# Tuning a nanobody against a NIPSNAP family protein

The target is a NIPSNAP family protein, or possibly one domain of it, from an unclassified Amycolatopsis. The site spans a helical stretch rich in charged residues and a neighbouring strand lined with arginines.

Target sequence: MITCVVDYVIDPAKITEFERFAHAWMRLVAREGGAHHGYFLPAEGASDEARALFSFESLAAYEQYRALFGVDPEFIAADRIRDESGCVVRYRRTFLRPLLPDDD

Starting nanobody: EVQLVESGGGVVQPGGSLRLSCAASGSTEGIFKRAWYRQAPGKQRELVALINSNGITFSADSVKGRFTISRVNAKDTVYLQMNSLRPEDTALYYCYMEQEVGDWDLLYWGQGTLVTVSS

Residues are numbered sequentially along each chain, without an antibody numbering scheme. All structures and binding effects here are computed, and none has been measured.

At the start, the nanobody's CDR3 loop runs along the target's strand from Val89 to Arg93. CDR1 and the framework face the target's acidic Asp79, Asp83 and Glu84, while CDR2 covers its Gly70, Val71 and Ile76. Each candidate makes one or two swaps in the nanobody and is compared with the parent sequence, the best design so far.

## 1. D103E and W104Y

Should D103E and W104Y be made, predicted recognition of the target stays about the same. In CDR3, Glu103 keeps the aspartate's salt bridge to the target's Arg92 and backbone hydrogen bond to Arg93. Tyr104 still rests on Arg92 but lacks the tryptophan's reach to Arg90 and Tyr91. Retaining an acid and an aromatic ring may be enough. Neither swap is kept.

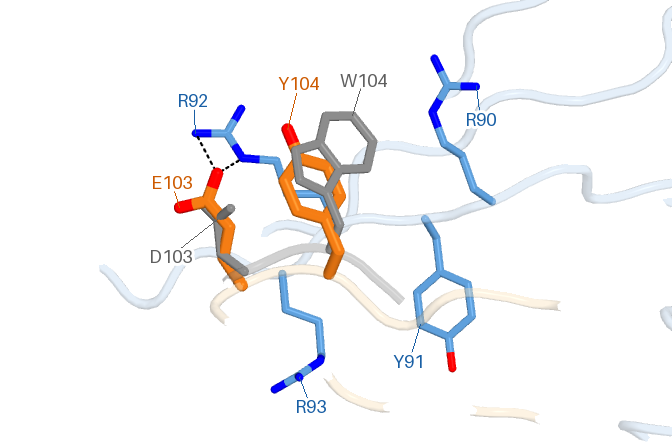
D103E and W104Y beside the target's Arg90 to Arg93, with old side chains gray, new ones orange and target residues blue. Dashes in these pictures mark polar contacts in a single prediction; the discussion ignores those that don't recur across predictions.

## 2. K33L

Bottom line on K33L: poorer predicted binding. Lys33 in CDR1 forms salt bridges with the target's Asp79 and Asp83, whereas leucine only grazes Gly70. The nanobody's Glu98 also ends up near the like-charged Asp79. This acidic patch seems to need a positive partner, so lysine stays.

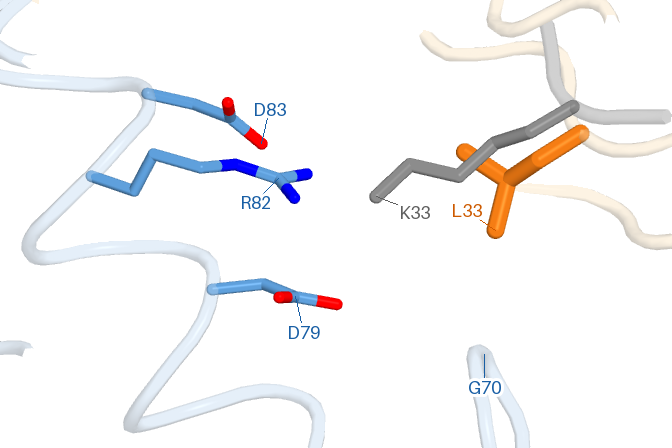
K33L with the target's Gly70, Asp79, Arg82 and Asp83.

## 3. L107F

The computed binding call for L107F is a gain. Leu107 in CDR3 lies against the target's Val88 and Val89. Phenylalanine keeps those contacts and extends to Arg82 and Tyr91, probably because its broad ring fills more of the space between helix and strand. This candidate becomes the parent sequence.

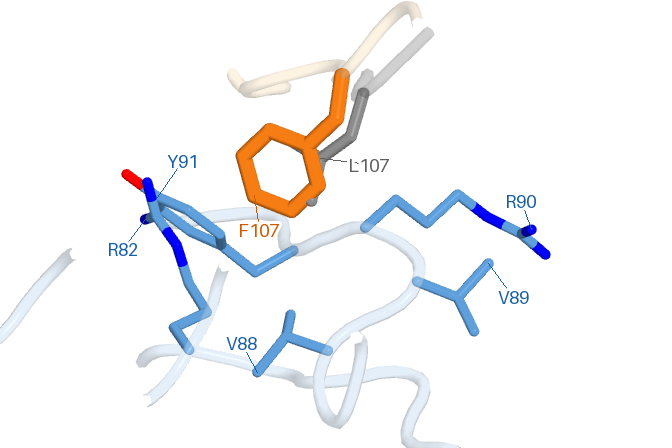
L107F with the target's Arg82 and Val88 to Tyr91.

## 4. L50M and F107V

With L50M and F107V, recognition is expected to deteriorate sharply. In the parent sequence, Leu50 in CDR2 touches the target's Ile76, and Phe107 sits against Arg82, Val88, Val89 and Tyr91. The candidate cannot be placed reliably on the target, so its contacts are unknown. Losing the ring is a plausible cause, though methionine may contribute. Both swaps are dropped.

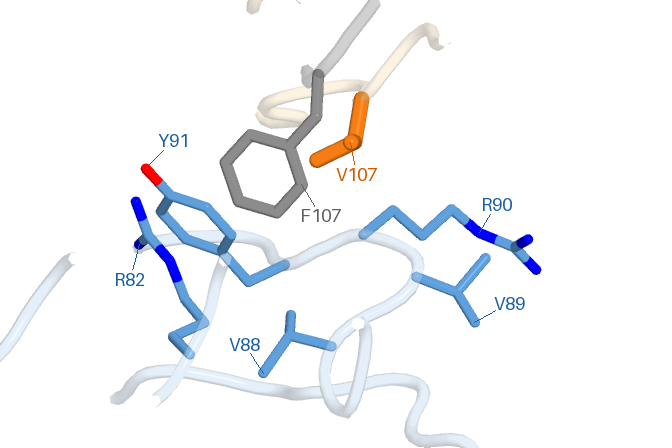
F107V with the target's Arg82 and Val88 to Tyr91.

## 5. E98F and F107I

Bottom line on E98F and F107I: weaker modelled binding. Position 98 in CDR3 trades a salt bridge with the target's Arg82 for contact with Tyr91. Ile107 holds on to Arg82 but leaves Val88, Val89 and Tyr91. The new ring at 98 may be a poor substitute for the one at 107, although the effects cannot be separated. The parent sequence stands.

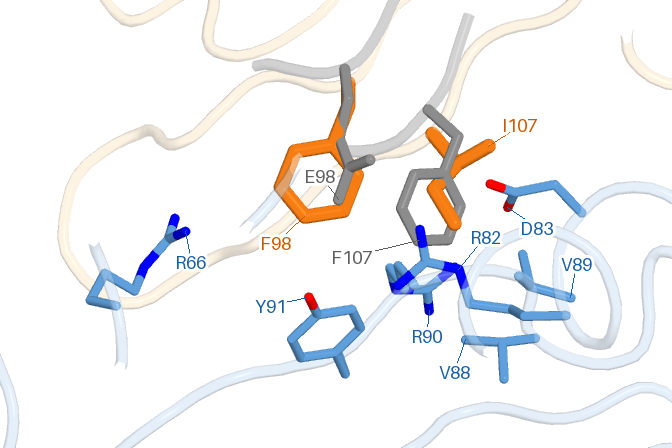
E98F and F107I with the target's Arg66, Arg82, Asp83 and Val88 to Tyr91.

## 6. F58L and E100K

The predicted call for F58L and E100K is a large loss. In CDR2, Leu58 touches the target's Ile76 just as phenylalanine does. In CDR3, Glu100's salt bridge to the target's Arg93 gives way to a lysine beside that same positive charge. Repulsion is the likelier culprit, but the smaller side chain at 58 could matter too. Neither swap is retained.

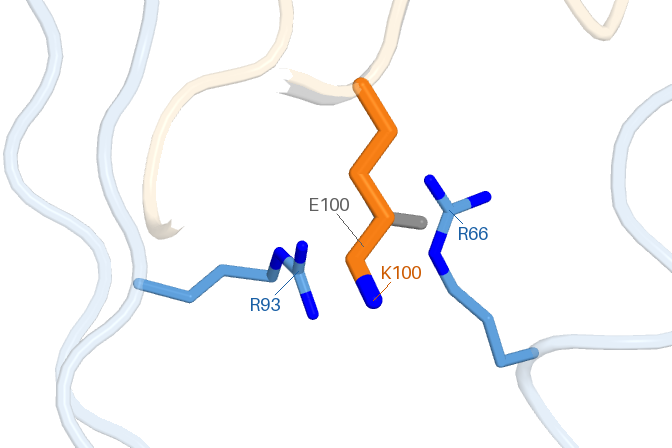
E100K with the target's Arg66 and Arg93.

## 7. K33R and E98L

Should K33R and E98L be made, predicted recognition improves greatly. Arg33 keeps the salt bridge to the target's Asp79, loses the one to Asp83 and remains near Arg82. Leu98 gives up glutamate's bridge to Arg82 and only brushes Arg82 and Tyr91, but it also removes a negative charge from beside Asp83.

Elsewhere, the nanobody's Phe32 settles against the target's Arg66 and Phe69, and its Asn52 against Gly70, while its Leu50 leaves Ile76. Less repulsion and the new packing may outweigh the lost contacts, though neither swap can be credited alone. Both enter the parent sequence.

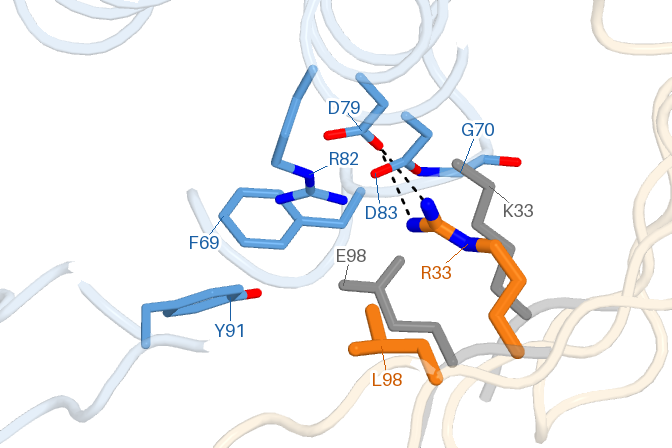
K33R and E98L with the target's Phe69, Gly70, Asp79, Arg82, Asp83 and Tyr91.

## 8. D103Y

Bottom line on D103Y: binding is predicted to weaken. Tyrosine preserves the backbone hydrogen bond to the target's Arg93, but leaves Arg92 to lie against Phe95. An acid probably suits this arginine-rich strand better, which also fits the tolerance of glutamate in candidate 1. Asp103 stays.

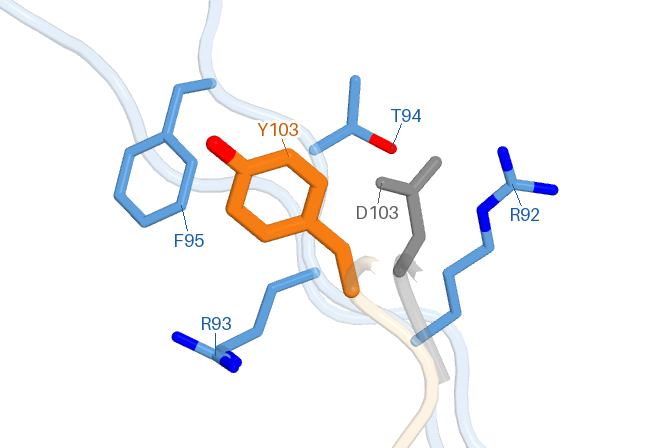
D103Y with the target's Arg92 to Phe95.

## 9. L50N and W104E

The modelled call for L50N and W104E is a heavy loss. Asn50, like the leucine it replaces, only skims the target's Gly70. Glu104 retains Arg92 but loses Arg90 and Tyr91, and the nanobody's Leu106 also leaves Arg90. Tyrosine has the same reduced reach in candidate 1 at no evident cost, so the missing ring or the accompanying L50N may be responsible. The pair is discarded.

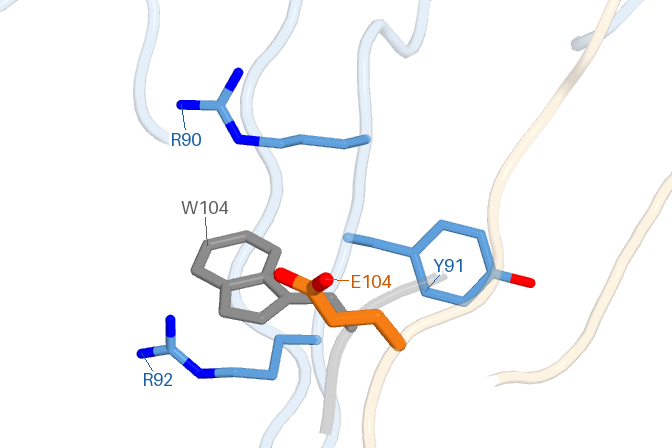
W104E with the target's Arg90, Tyr91 and Arg92.

## 10. L98F

Should L98F be made, computed recognition falls steeply. Phenylalanine presses on the target's Tyr91, which leucine only brushes. Meanwhile the nanobody's Phe107 loses the target's Val88, and its Phe32 loses Arg66, although its Asp105 gains a salt bridge there. The ring may crowd its neighbours, consistent with Phe98 in candidate 5. Leucine remains.

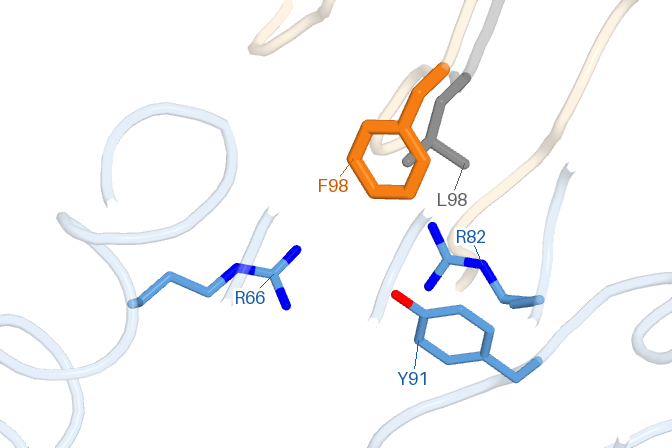
L98F with the target's Arg66, Arg82 and Tyr91.

## 11. R33M

Bottom line on R33M: lower predicted affinity. Methionine cannot form arginine's salt bridge with the target's Asp79 and lies against Phe69 instead. The nanobody's Phe32 loses Phe69, and its Asn52 loses both packing and a hydrogen bond at the target's Gly70. As with K33L, a hydrophobic side chain seems unable to replace the charge. Arg33 stays.

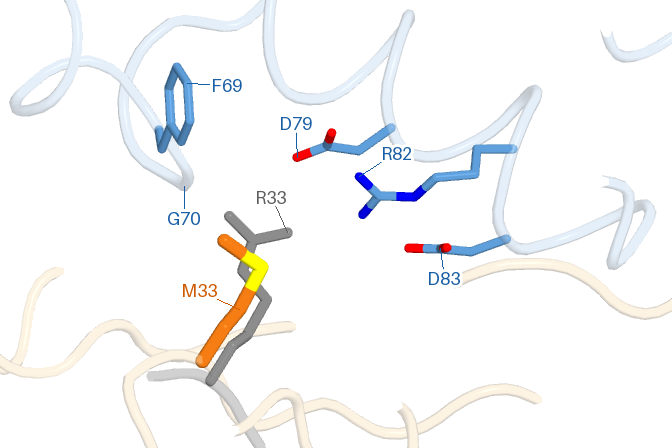
R33M with the target's Phe69, Gly70, Asp79, Arg82 and Asp83.

## 12. F107E

The binding call for F107E is a large predicted loss. In the parent sequence, Phe107 nestles against the target's Arg82 and the stretch from Val88 to Tyr91. With glutamate, no dependable bound arrangement emerges. Despite the nearby arginines, this spot probably calls for a broad nonpolar surface, where a charge would be costly to bury. The swap is rejected.

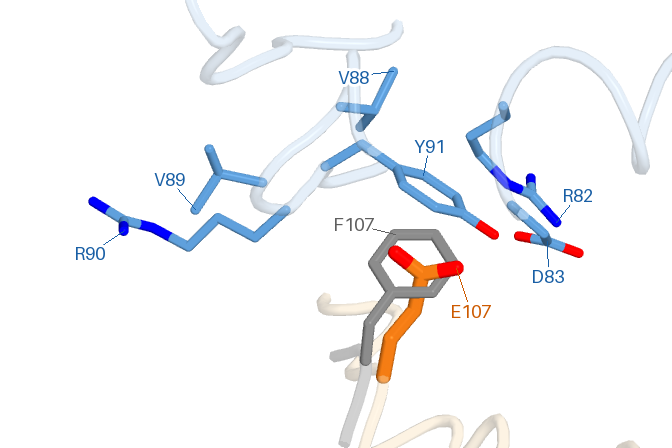
F107E with the target's Arg82, Asp83 and Val88 to Tyr91.

## 13. Y96K

With Y96K, recognition is expected to deteriorate severely. Tyr96 in CDR3 leans on the target's Asp83 and hydrogen bonds to it. Lysine makes a salt bridge there but also approaches the positive Arg82. The nanobody's Phe32 loses the target's Arg66 and Phe69, and its Glu100 loses a salt bridge to Arg66. Charge pairing apparently cannot replace tyrosine's fit, so Tyr96 stays.

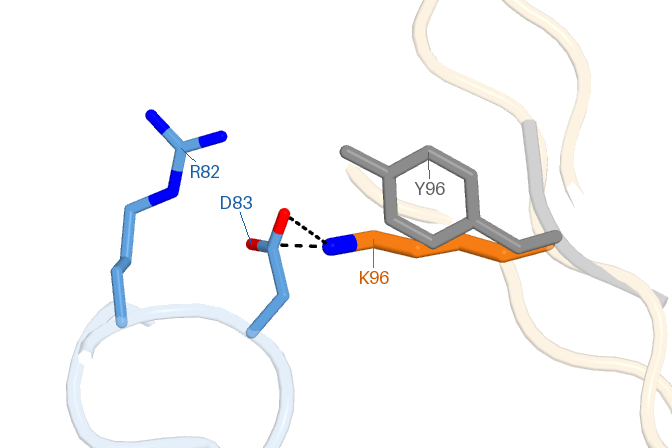
Y96K with the target's Arg82 and Asp83.

## 14. Y96S and D105E

Bottom line on Y96S and D105E: poorer computed binding. Serine has a hydroxyl but seems too short to reach the target's Asp83, and makes no lasting contact. In CDR3, Glu105 keeps the backbone hydrogen bond and packing with the target's Tyr91 and the salt bridge to Arg93, but drops aspartate's additional hydrogen bond to Tyr91. Phe32 and Glu100 lose the same contacts as with Y96K, hinting that position 96 is the cause. Neither swap survives.

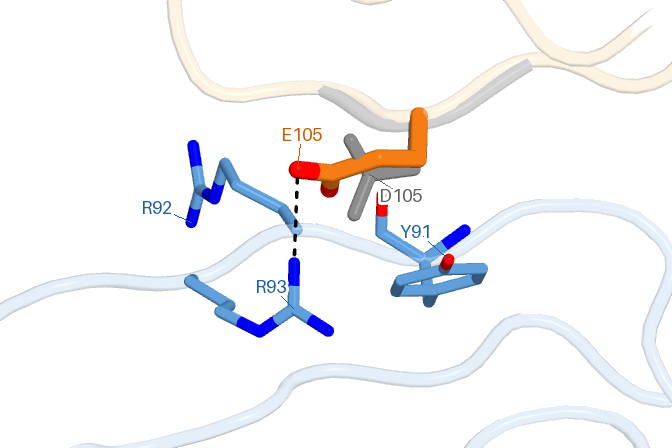
D105E with the target's Tyr91, Arg92 and Arg93.

## 15. Y96I

The predicted call for Y96I is a major loss. Isoleucine cannot replace the hydrogen bond to the target's Asp83 and finds no stable partner. The framework's Arg45 gains contact with the target's Glu84, but Phe32 and Glu100 again lose their hold around the target's Arg66. Tyrosine's ring and hydroxyl may together help seat the whole nanobody, and the parent sequence is unchanged.

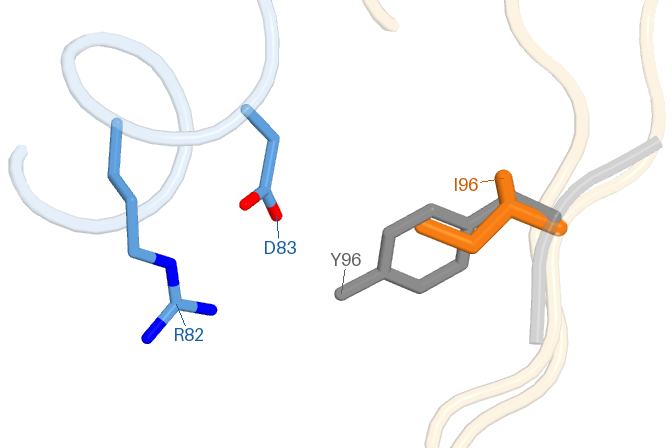
Y96I with the target's Arg82 and Asp83.

## 16. L50F and F107G

Should L50F and F107G be made, modelled recognition drops sharply. Phe50 lies against the target's Gly70 and Ile76, where leucine only skims Gly70. Gly107, with no side chain, keeps just a faint touch on Val89, and the nanobody's Phe32 and Asn52 also lose packing. The gap at 107 probably outweighs anything added at 50. Both swaps are set aside.

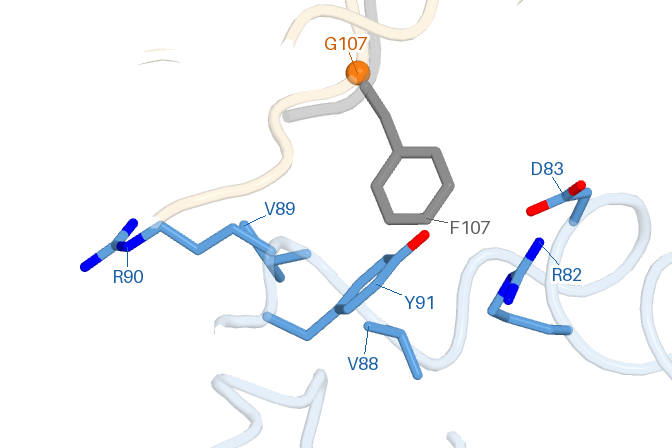
F107G with the target's Arg82, Asp83 and Val88 to Tyr91.

## 17. D105S

Bottom line on D105S: improved predicted binding. Serine keeps the backbone hydrogen bond and packing with the target's Tyr91, while giving up the additional hydrogen bond there and the salt bridge to Arg93. The contacts do not explain the gain. Possibly a small neutral residue costs less to strip of water, or eases repulsion in a loop already carrying Glu100 and Asp103. Ser105 joins the parent sequence.

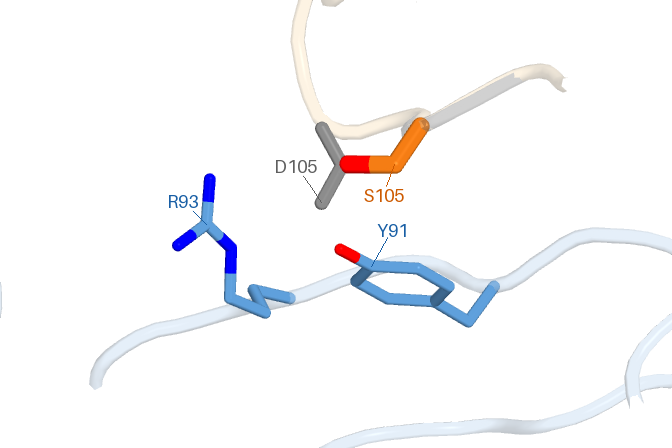
D105S with the target's Tyr91 and Arg93.

## 18. F58L and W104L

The computed call for F58L and W104L is a large loss. Leu58 still touches the target's Ile76, while Leu104 keeps Arg92 and loses Arg90 and Tyr91. Since tyrosine is tolerated at 104 in candidate 1, a flat ring against the arginine may be what counts. However, F58L also appears in the much weaker candidate 6 and could share the blame. Neither swap is adopted.

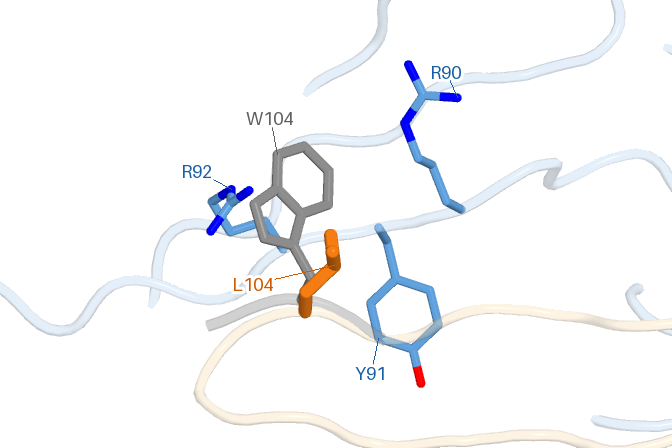
W104L with the target's Arg90, Tyr91 and Arg92.

## What this target wants

The best design is candidate 17, carrying K33R, E98L, D105S and L107F. It is predicted to bind far better than the starting nanobody, and its interface is modelled with confidence.

Final nanobody: EVQLVESGGGVVQPGGSLRLSCAASGSTEGIFRRAWYRQAPGKQRELVALINSNGITFSADSVKGRFTISRVNAKDTVYLQMNSLRPEDTALYYCYMLQEVGDWSLFYWGQGTLVTVSS

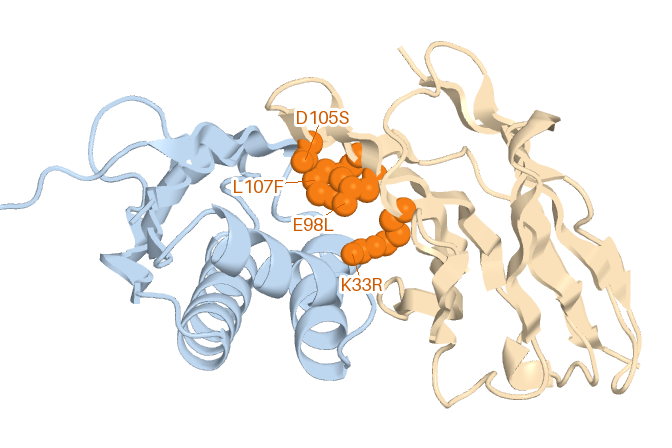
The whole final complex, with the target pale blue, the nanobody pale orange and side chains that differ from the start as orange spheres.

The predictions favor aromatic anchors in CDR3: phenylalanine at 107 between the target's Arg82 and Val88 to Tyr91, and tyrosine at 96 against its Asp83. A ring also looks preferable at 104, over the target's Arg92, although that position is only changed alongside others.

They favor charge in particular places: a positive residue at 33 facing the target's Asp79, an acid at 103 beside its Arg92 and, less certainly, an acid at 100 near its Arg66 and Arg93. Position 105 does better with a small neutral serine that preserves backbone pairing with the target's Tyr91, and leucine at 98 does well together with Arg33. The nanobody's Phe32, Asn52, Ile56 and Phe58 cover the target's Arg66 to Ile76 region, and its framework meets Asp83 and Glu84, though none of these is tested alone.

The predictions argue against shrinking or charging position 107, replacing Tyr96, making 33 hydrophobic, putting a bulky ring at 98 or 103 and, probably, placing a positive charge at 100. Salt bridges alone are a poor guide on this surface: Y96K adds one and fares much worse, while D105S gives one up and fares better.